A binder for this site on the bacterial endonuclease YncB, a member of the thermonuclease family, faced a chemically mixed surface. Alanine, isoleucine and leucine side chains lay beside polar amides and a stretch rich in arginine and lysine, spread over helices and loops. The problem was to complement all of these with one small fold.

The target sequence was: MSRKSFSGILRPCLAGALLAGLLAGPAAAERVIEGRVTVVRDVDTIVVAGTPVRLNGVDGPETSTRAGREARSFMGRLVGGKHVACRLNGERTYDRWVGVCYLDGQDIGAIAIANGQALDCPRYSGGRYRKLETRAARARLPRAGYCR

The starting design, a 69-residue minibinder, was: QEIETEEEKEILKNFKKAVKEWRKNGTAPIRIRGGPPIKVTGSLEDILDIYLNQSDNKKLKKELKKVIQ

Co-folded model of the target and the binder:
Amino acid sequence: MSRKSFSGILRPCLAGALLAGLLAGPAAAERVIEGRVTVVRDVDTIVVAGTPVRLNGVDGPETSTRAGREARSFMGRLVGGKHVACRLNGERTYDRWVGVCYLDGQDIGAIAIANGQALDCPRYSGGRYRKLETRAARARLPRAGYCR
Amino acid sequence: QEIETEEEKEILKNFKKAVKEWRKNGTAPIRIRGGPPIKVTGSLEDILDIYLNQSDNKKLKKELKKVIQ
């Protein structure tokens, strides 16, 4: 009779609670990837464990400009060849997943903006990085129209 | 008048600490409300700008500017 007791007690409670929790979670968010950064395309785009990631809410200058090349070099020195973890929000843009990436628990988008290498894009960040912008960066860097 | 919240007191304390560290090492950890530290290698003026962004309190802003005078 032990078999019937285990089946009846465990199945409905555990399966229901587990499935409901998983289905109710943010299906479009909360995927974590991690690994070595093998490519830094620009200050707001890196390749982590073979996956291109677009840093959410970070508006970097284009690499066709001196400011963009300097910003790419900054990110390369910061994360190149290092272990990085990214939380992906479920959005894709071209070949990239959108997310927030961390080096030793530090948001690398926040580091780039606080160091004057990029600007906040509040439409995507909700203003998350706005307070990290310097006056010098605002005067020097272009702001994309969709980030105004 | 005087009105400094606990948050504003924390902002001033953290900036003083950042300035001391920056003068010693040329780089400083910046701390924004409950977040992990962010390493900055820019000028003291750039670090000040970030701290000035944290509050609209004019008295606090005046005190922050005094730290680097």

All structures and outcomes described here were computed, and none was measured in an assay. In each round, a script made substitutions in the parent sequence, meaning the best design up to that point, and the variant was compared with that parent. Residues numbered above 100 belong to the target, and all others to the binder.

Round 1 tested I38E, in the binder's second strand, where the isoleucine had rested against target residues A110, I111 and L132. Against the target, I38E made for a far worse binder in the prediction. The variant could not be placed on the site with confidence, probably because a carboxylate is costly to strip of water and bury against nonpolar side chains.

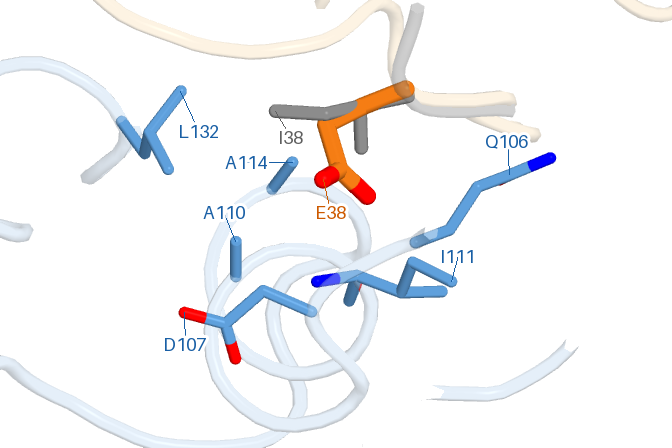
I38E laid onto the parent's pose near target A110, I111 and L132, with the old side chain in gray, the new one in orange and target residues in blue. Throughout, dashed lines are the polar contacts of just the one model drawn; the text follows the consensus of the predictions, so the two can differ.

Round 2 introduced D49W/N53R in the second helix. D49 had packed against T134 and R135, forming a salt bridge with R135 and a hydrogen bond to its backbone, while N53 had lain against K131 and hydrogen-bonded to the backbone of K131 and E133. Given this pair, the binder was expected to bind the target far worse. W49 kept only the packing, and I50 lost contact with T134. R53 bonded to the R130 backbone but brought its positive charge close to R130 and R138. Lost polar contacts and repulsion may both have contributed.

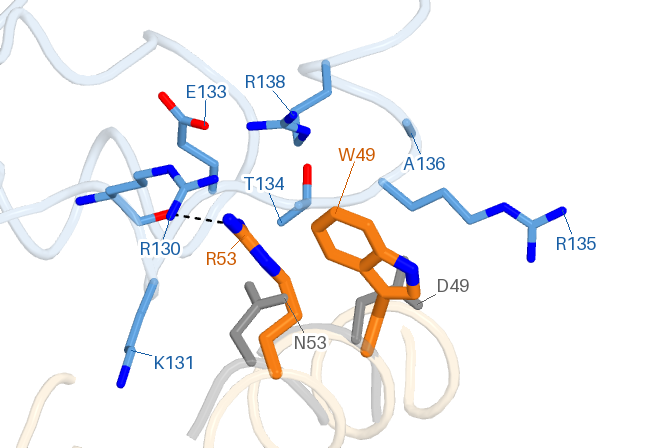
D49W/N53R beside target R130, K131, E133, T134, R135 and R138.

Round 3 applied I38P to the isoleucine that covered A110, I111 and L132. Relative to the parent sequence, it was predicted to make a far looser binder. No reliable complex emerged. Proline lacks a backbone NH and fits strands poorly, so it may have distorted the strand as well as leaving the nonpolar patch uncovered.

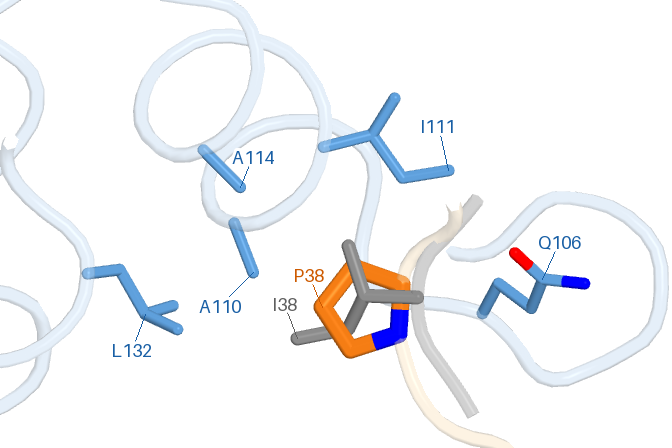
I38P facing target A110, I111, A114 and L132.

Round 4 made P36A at a loop residue that only grazed G105. The substitution made for an essentially unchanged binder in the computation and was not kept. Alanine grazed G105 in the same way, suggesting that the proline ring added little at this edge of the interface.

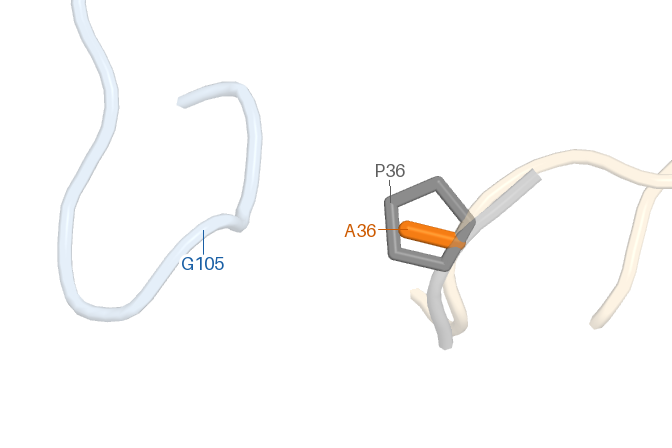
P36A next to target G105.

Round 5 combined K39Q/I50M. K39, in the second strand, had hydrogen-bonded to N115 through its backbone, and I50, in the second helix, had nestled against A114, L132 and T134. With these substitutions, the binder was predicted to bind far worse. Its position on the target became uncertain. The longer, more flexible methionine may have fitted poorly, but its effect could not be separated from that of K39Q.

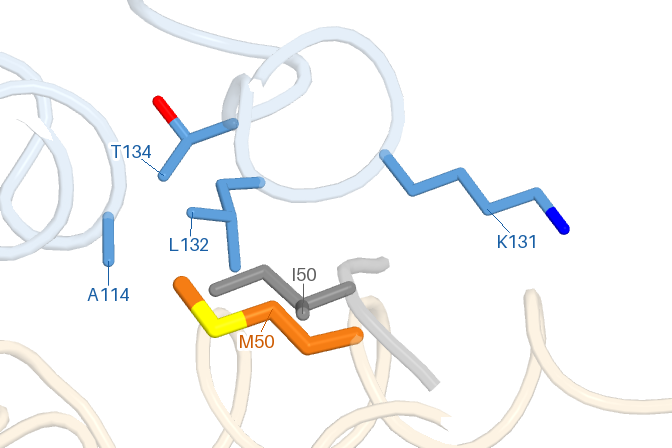
The I50M substitution among target A114, K131, L132 and T134.

Round 6 tested P37D/I50V, replacing a loop proline that brushed Q106 and the isoleucine seated on A114, L132 and T134. The pair was modelled as a far looser binder than the parent sequence. No dependable bound arrangement was found. Valine might have underfilled the contact, or aspartate might have altered the loop, and neither was tested alone.

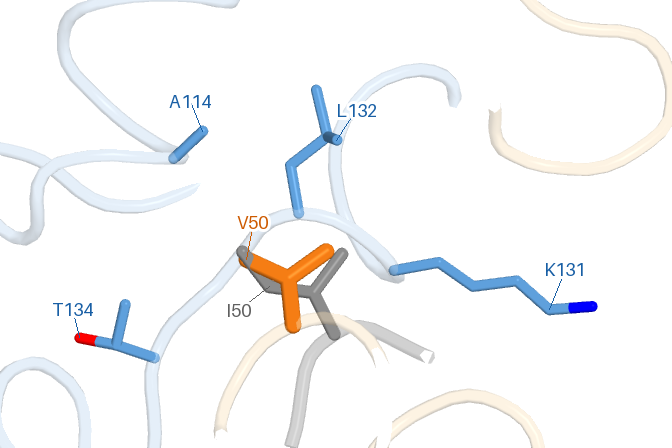
The I50V substitution with target A114, K131, L132 and T134.

Round 7 changed the same contact with A114, L132 and T134 through the single substitution I50Y. Against the target, this made for a far worse predicted binder. The variant had no well-defined placement, plausibly because the large phenolic ring did not fit the space that isoleucine had occupied.

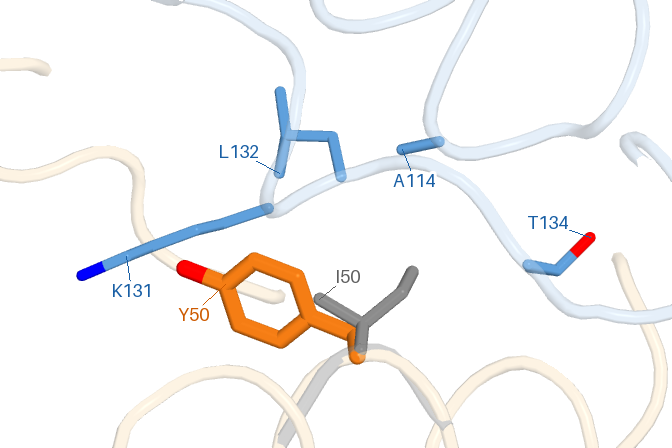
I50Y laid onto the parent's pose, with target A114, L132 and T134.

Round 8 introduced T41S in the loop after the second strand, where threonine had hydrogen-bonded to N115 through both backbone and side chain. Given T41S, the binder was expected to bind the target better, and the variant became the parent sequence. In this model S41 kept only the backbone bond, but the P37 backbone gained a hydrogen bond to Q106 and V40 came to rest against N115. Removing the threonine methyl group may have let the neighbouring segment settle closer to the target.

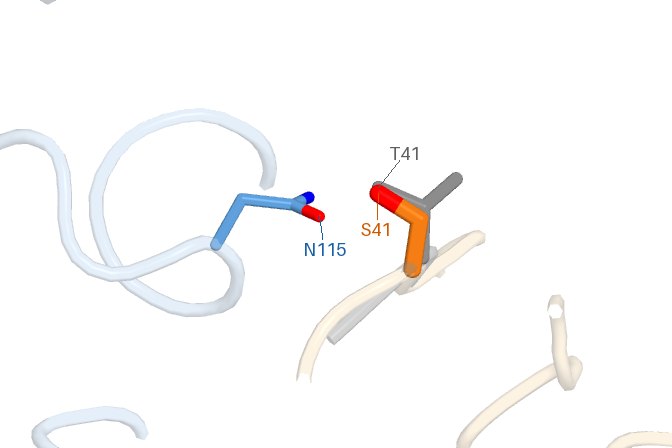
T41S beside target N115.

Round 9 tested I50L, exchanging the isoleucine on A114, L132 and T134 for its isomer. The computed binding was neither appreciably tighter nor looser than that of the parent sequence, so I50 was retained. Leucine still met L132 and T134 but no longer A114. An aliphatic side chain of the same volume appeared sufficient despite its different branching.

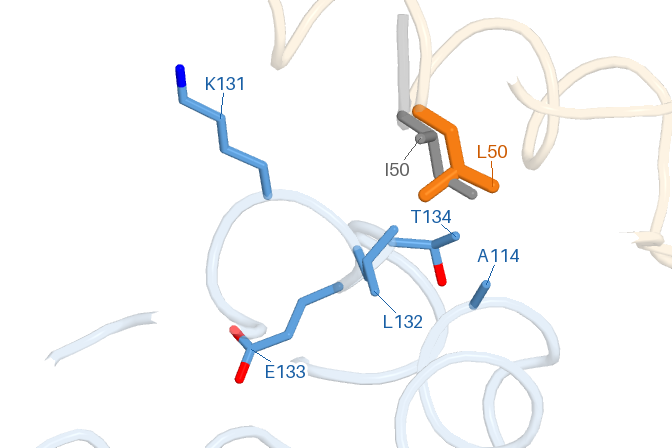
I50L among target A114, L132 and T134.

Round 10 combined R33S/L52M. The loop residue R33 had sat near the similarly charged K131, and L52, in the second helix, had made no lasting contact with the target. The pair made for a better binder in the prediction and was carried forward with T41S. S33 had no persistent target contact, and M52 only skimmed R135. Relief of repulsion from K131 was a plausible cause, although the gain could not be assigned to either substitution alone.

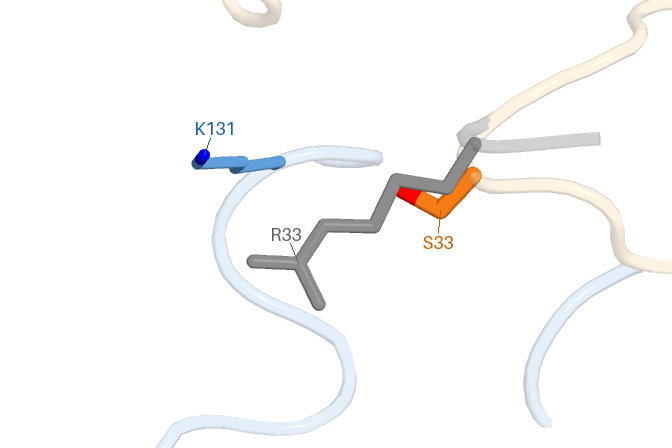
The R33S substitution near target K131.

Round 11 applied D49W by itself, replacing the aspartate that lay against T134 and held R135 by a salt bridge and a hydrogen bond. With this substitution, the binder was predicted to bind far worse. Tryptophan packed against T134 and R135 and bonded to the E133 backbone, but the salt bridge was gone and N53 lost its bonds to the backbone of K131 and E133. The indole seemed both to forfeit charge pairing and to disturb its neighbour one helical turn away.

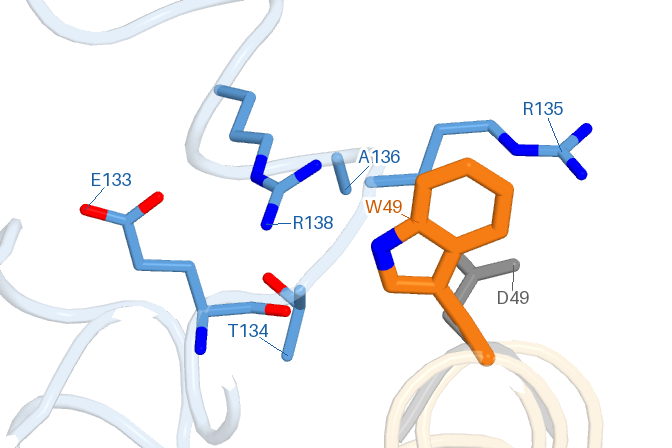
D49W facing target E133, T134 and R135.

Round 12 made I50D at the helical position that contacted A114, L132 and T134. Relative to the parent sequence, it was expected to give a far looser binder. No trustworthy complex was obtained. As at position 38, the likely cost was a charge placed against a largely nonpolar surface, together with the loss of hydrophobic packing.

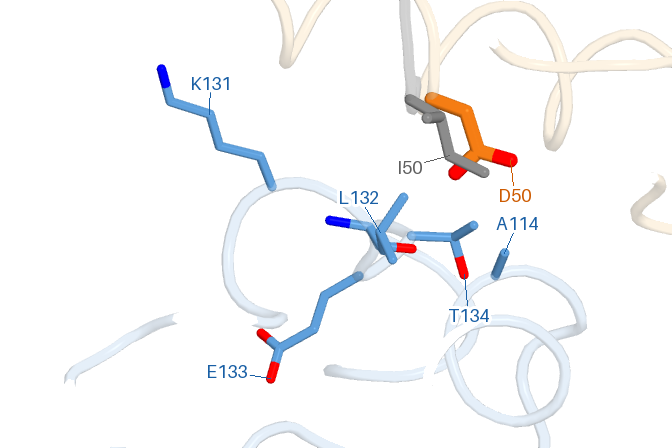
I50D laid onto the parent's pose, near target A114, L132 and T134.

Round 13 tested D49F/N53H, altering the salt-bridge partner of R135 and the amide that bonded to the backbone of K131 and E133. Against the target, the pair made for a far worse modelled binder. F49 spread across E133, T134, R135 and R138, whereas H53 made only glancing contact with K131 and R138, and I50 parted from T134. Broader aromatic packing apparently did not compensate for the missing polar interactions.

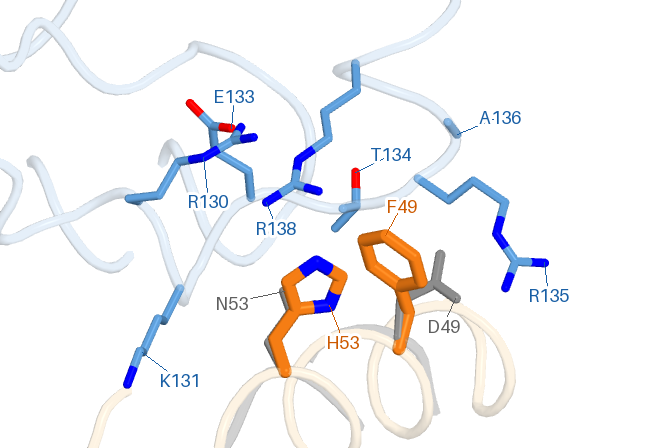
D49F/N53H alongside target K131, E133, T134, R135 and R138.

Round 14 introduced N53L alone, at the asparagine that touched K131 and bonded to the backbone of K131 and E133. Given N53L, the binder was computed to bind the target far worse. Leucine stayed against K131 but made no hydrogen bonds, and D49 lost its packing with T134. Because leucine is roughly similar to asparagine in shape, the result pointed to the amide group as the important feature.

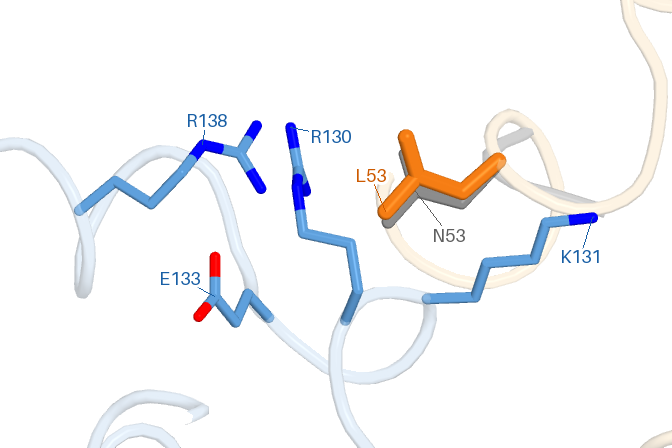
N53L beside target R130, K131, E133 and R138.

Round 15 tested D49G, removing the side chain that engaged T134 and R135. This was predicted to make a far looser binder than the parent sequence. Glycine held no stable contact with the target. Since no bulk had been added, the result suggested that the aspartate's own interactions mattered, although glycine may also have weakened the helix.

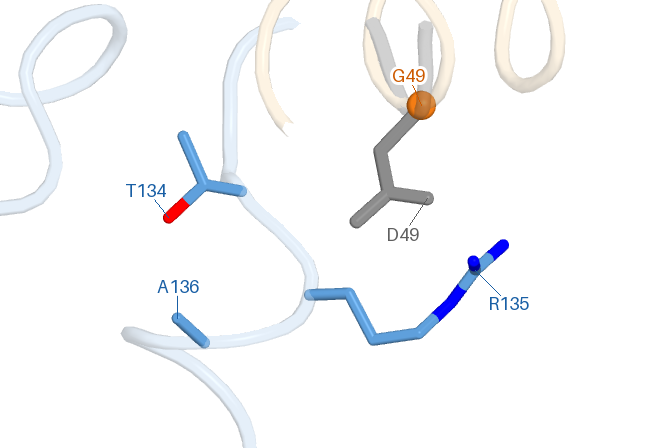
D49G near target T134, R135 and A136.

Round 16 combined D49H/N53W, again replacing the residues paired with R135 and with the backbone of K131 and E133. The substitutions made for a far worse binder in the computation. The bound position could not be established, so no new contacts could be assessed. Loss of both the carboxylate and the amide was a likely cause, in line with the single substitutions at these positions.

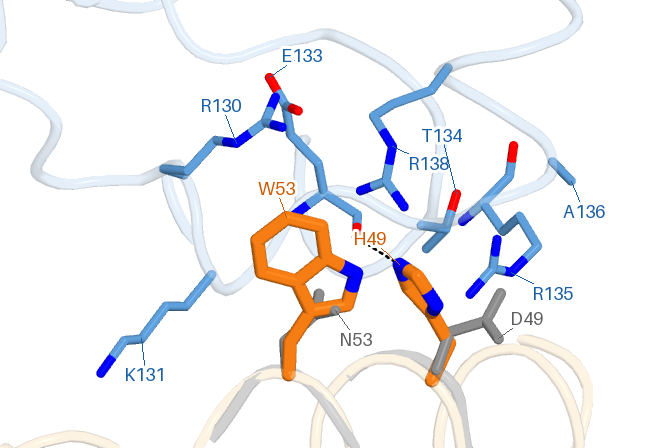
D49H/N53W with target K131, E133, T134, R135 and R138.

Round 17 made P29E in the first strand, where proline had no sustained contact with the target. With P29E, the binder was expected to bind better, and the substitution joined the parent sequence. E29 formed a hydrogen bond to Q106, and the K39 backbone also gained one to that residue. Glutamate probably supplied the reach and the acceptor group that proline lacked, and removing proline may also have eased the strand's geometry.

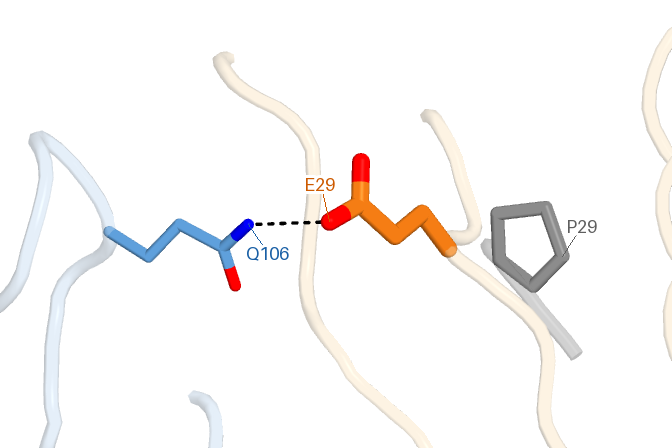
P29E next to target Q106.

Round 18 tested Q54K in the second helix, where glutamine had lain against K131 and hydrogen-bonded to its backbone. Relative to the parent sequence, Q54K was predicted to make a far looser binder. K54 made no consistent target contact, although I32 gained packing against L132. The loss of the glutamine's contacts, perhaps compounded by a positive charge near K131, was the likely reason.

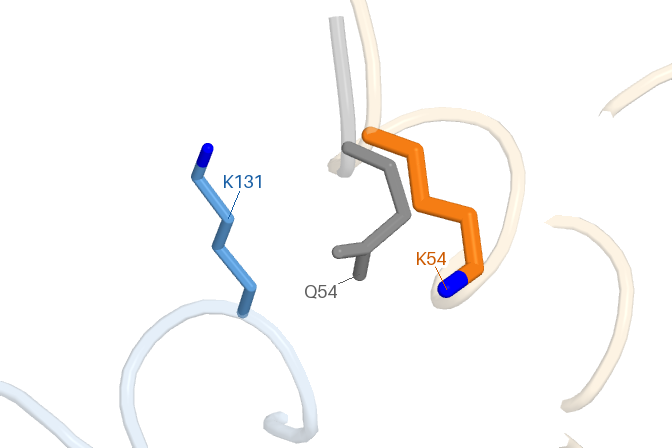
Q54K beside target K131.

The best design overall carried P29E/R33S/T41S/L52M. It was predicted to bind far better than the starting design, and its interface was modelled with confidence.

Its sequence was: QEIETEEEKEILKNFKKAVKEWRKNGTAEIRISGGPPIKVSGSLEDILDIYMNQSDNKKLKKELKKVIQ

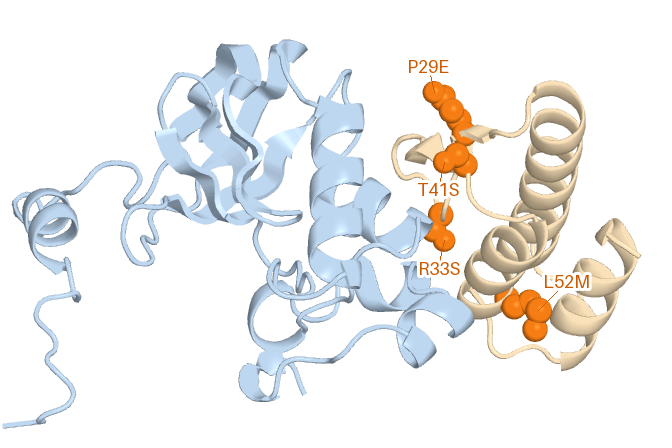
The whole final complex, with the target in pale blue, the binder in pale orange and the side chains that differ from the start as orange spheres.

Taken together, the predictions favored an aliphatic centre bordered by specific polar contacts. Binder I38 covered target A110, I111 and L132, V40 met A114, and I50 spanned A114, L132 and T134. Position 38 accepted neither glutamate nor proline. Position 50 suited isoleucine or leucine but not tyrosine or aspartate, while methionine and valine were tried only in pairs, both of which fared poorly.

Along the target's basic stretch, the predictions favored aspartate at binder position 49 to pair with R135, and the amides N53 and Q54 to hydrogen-bond with the target backbone around K131, with D46 resting against T134. Aromatic or aliphatic packing did not replace the polar contacts at positions 49 and 53. Positive charge facing this stretch appeared best avoided, although the evidence at positions 33 and 53 came from paired substitutions.

On the other side of the nonpolar patch, the predictions favored hydrogen bonds to the target amides Q106 and N115. In the final model, glutamate at binder position 29 reached Q106, the K39 backbone bonded to both amides, and a small serine at position 41 engaged N115 through its side chain as well as its backbone.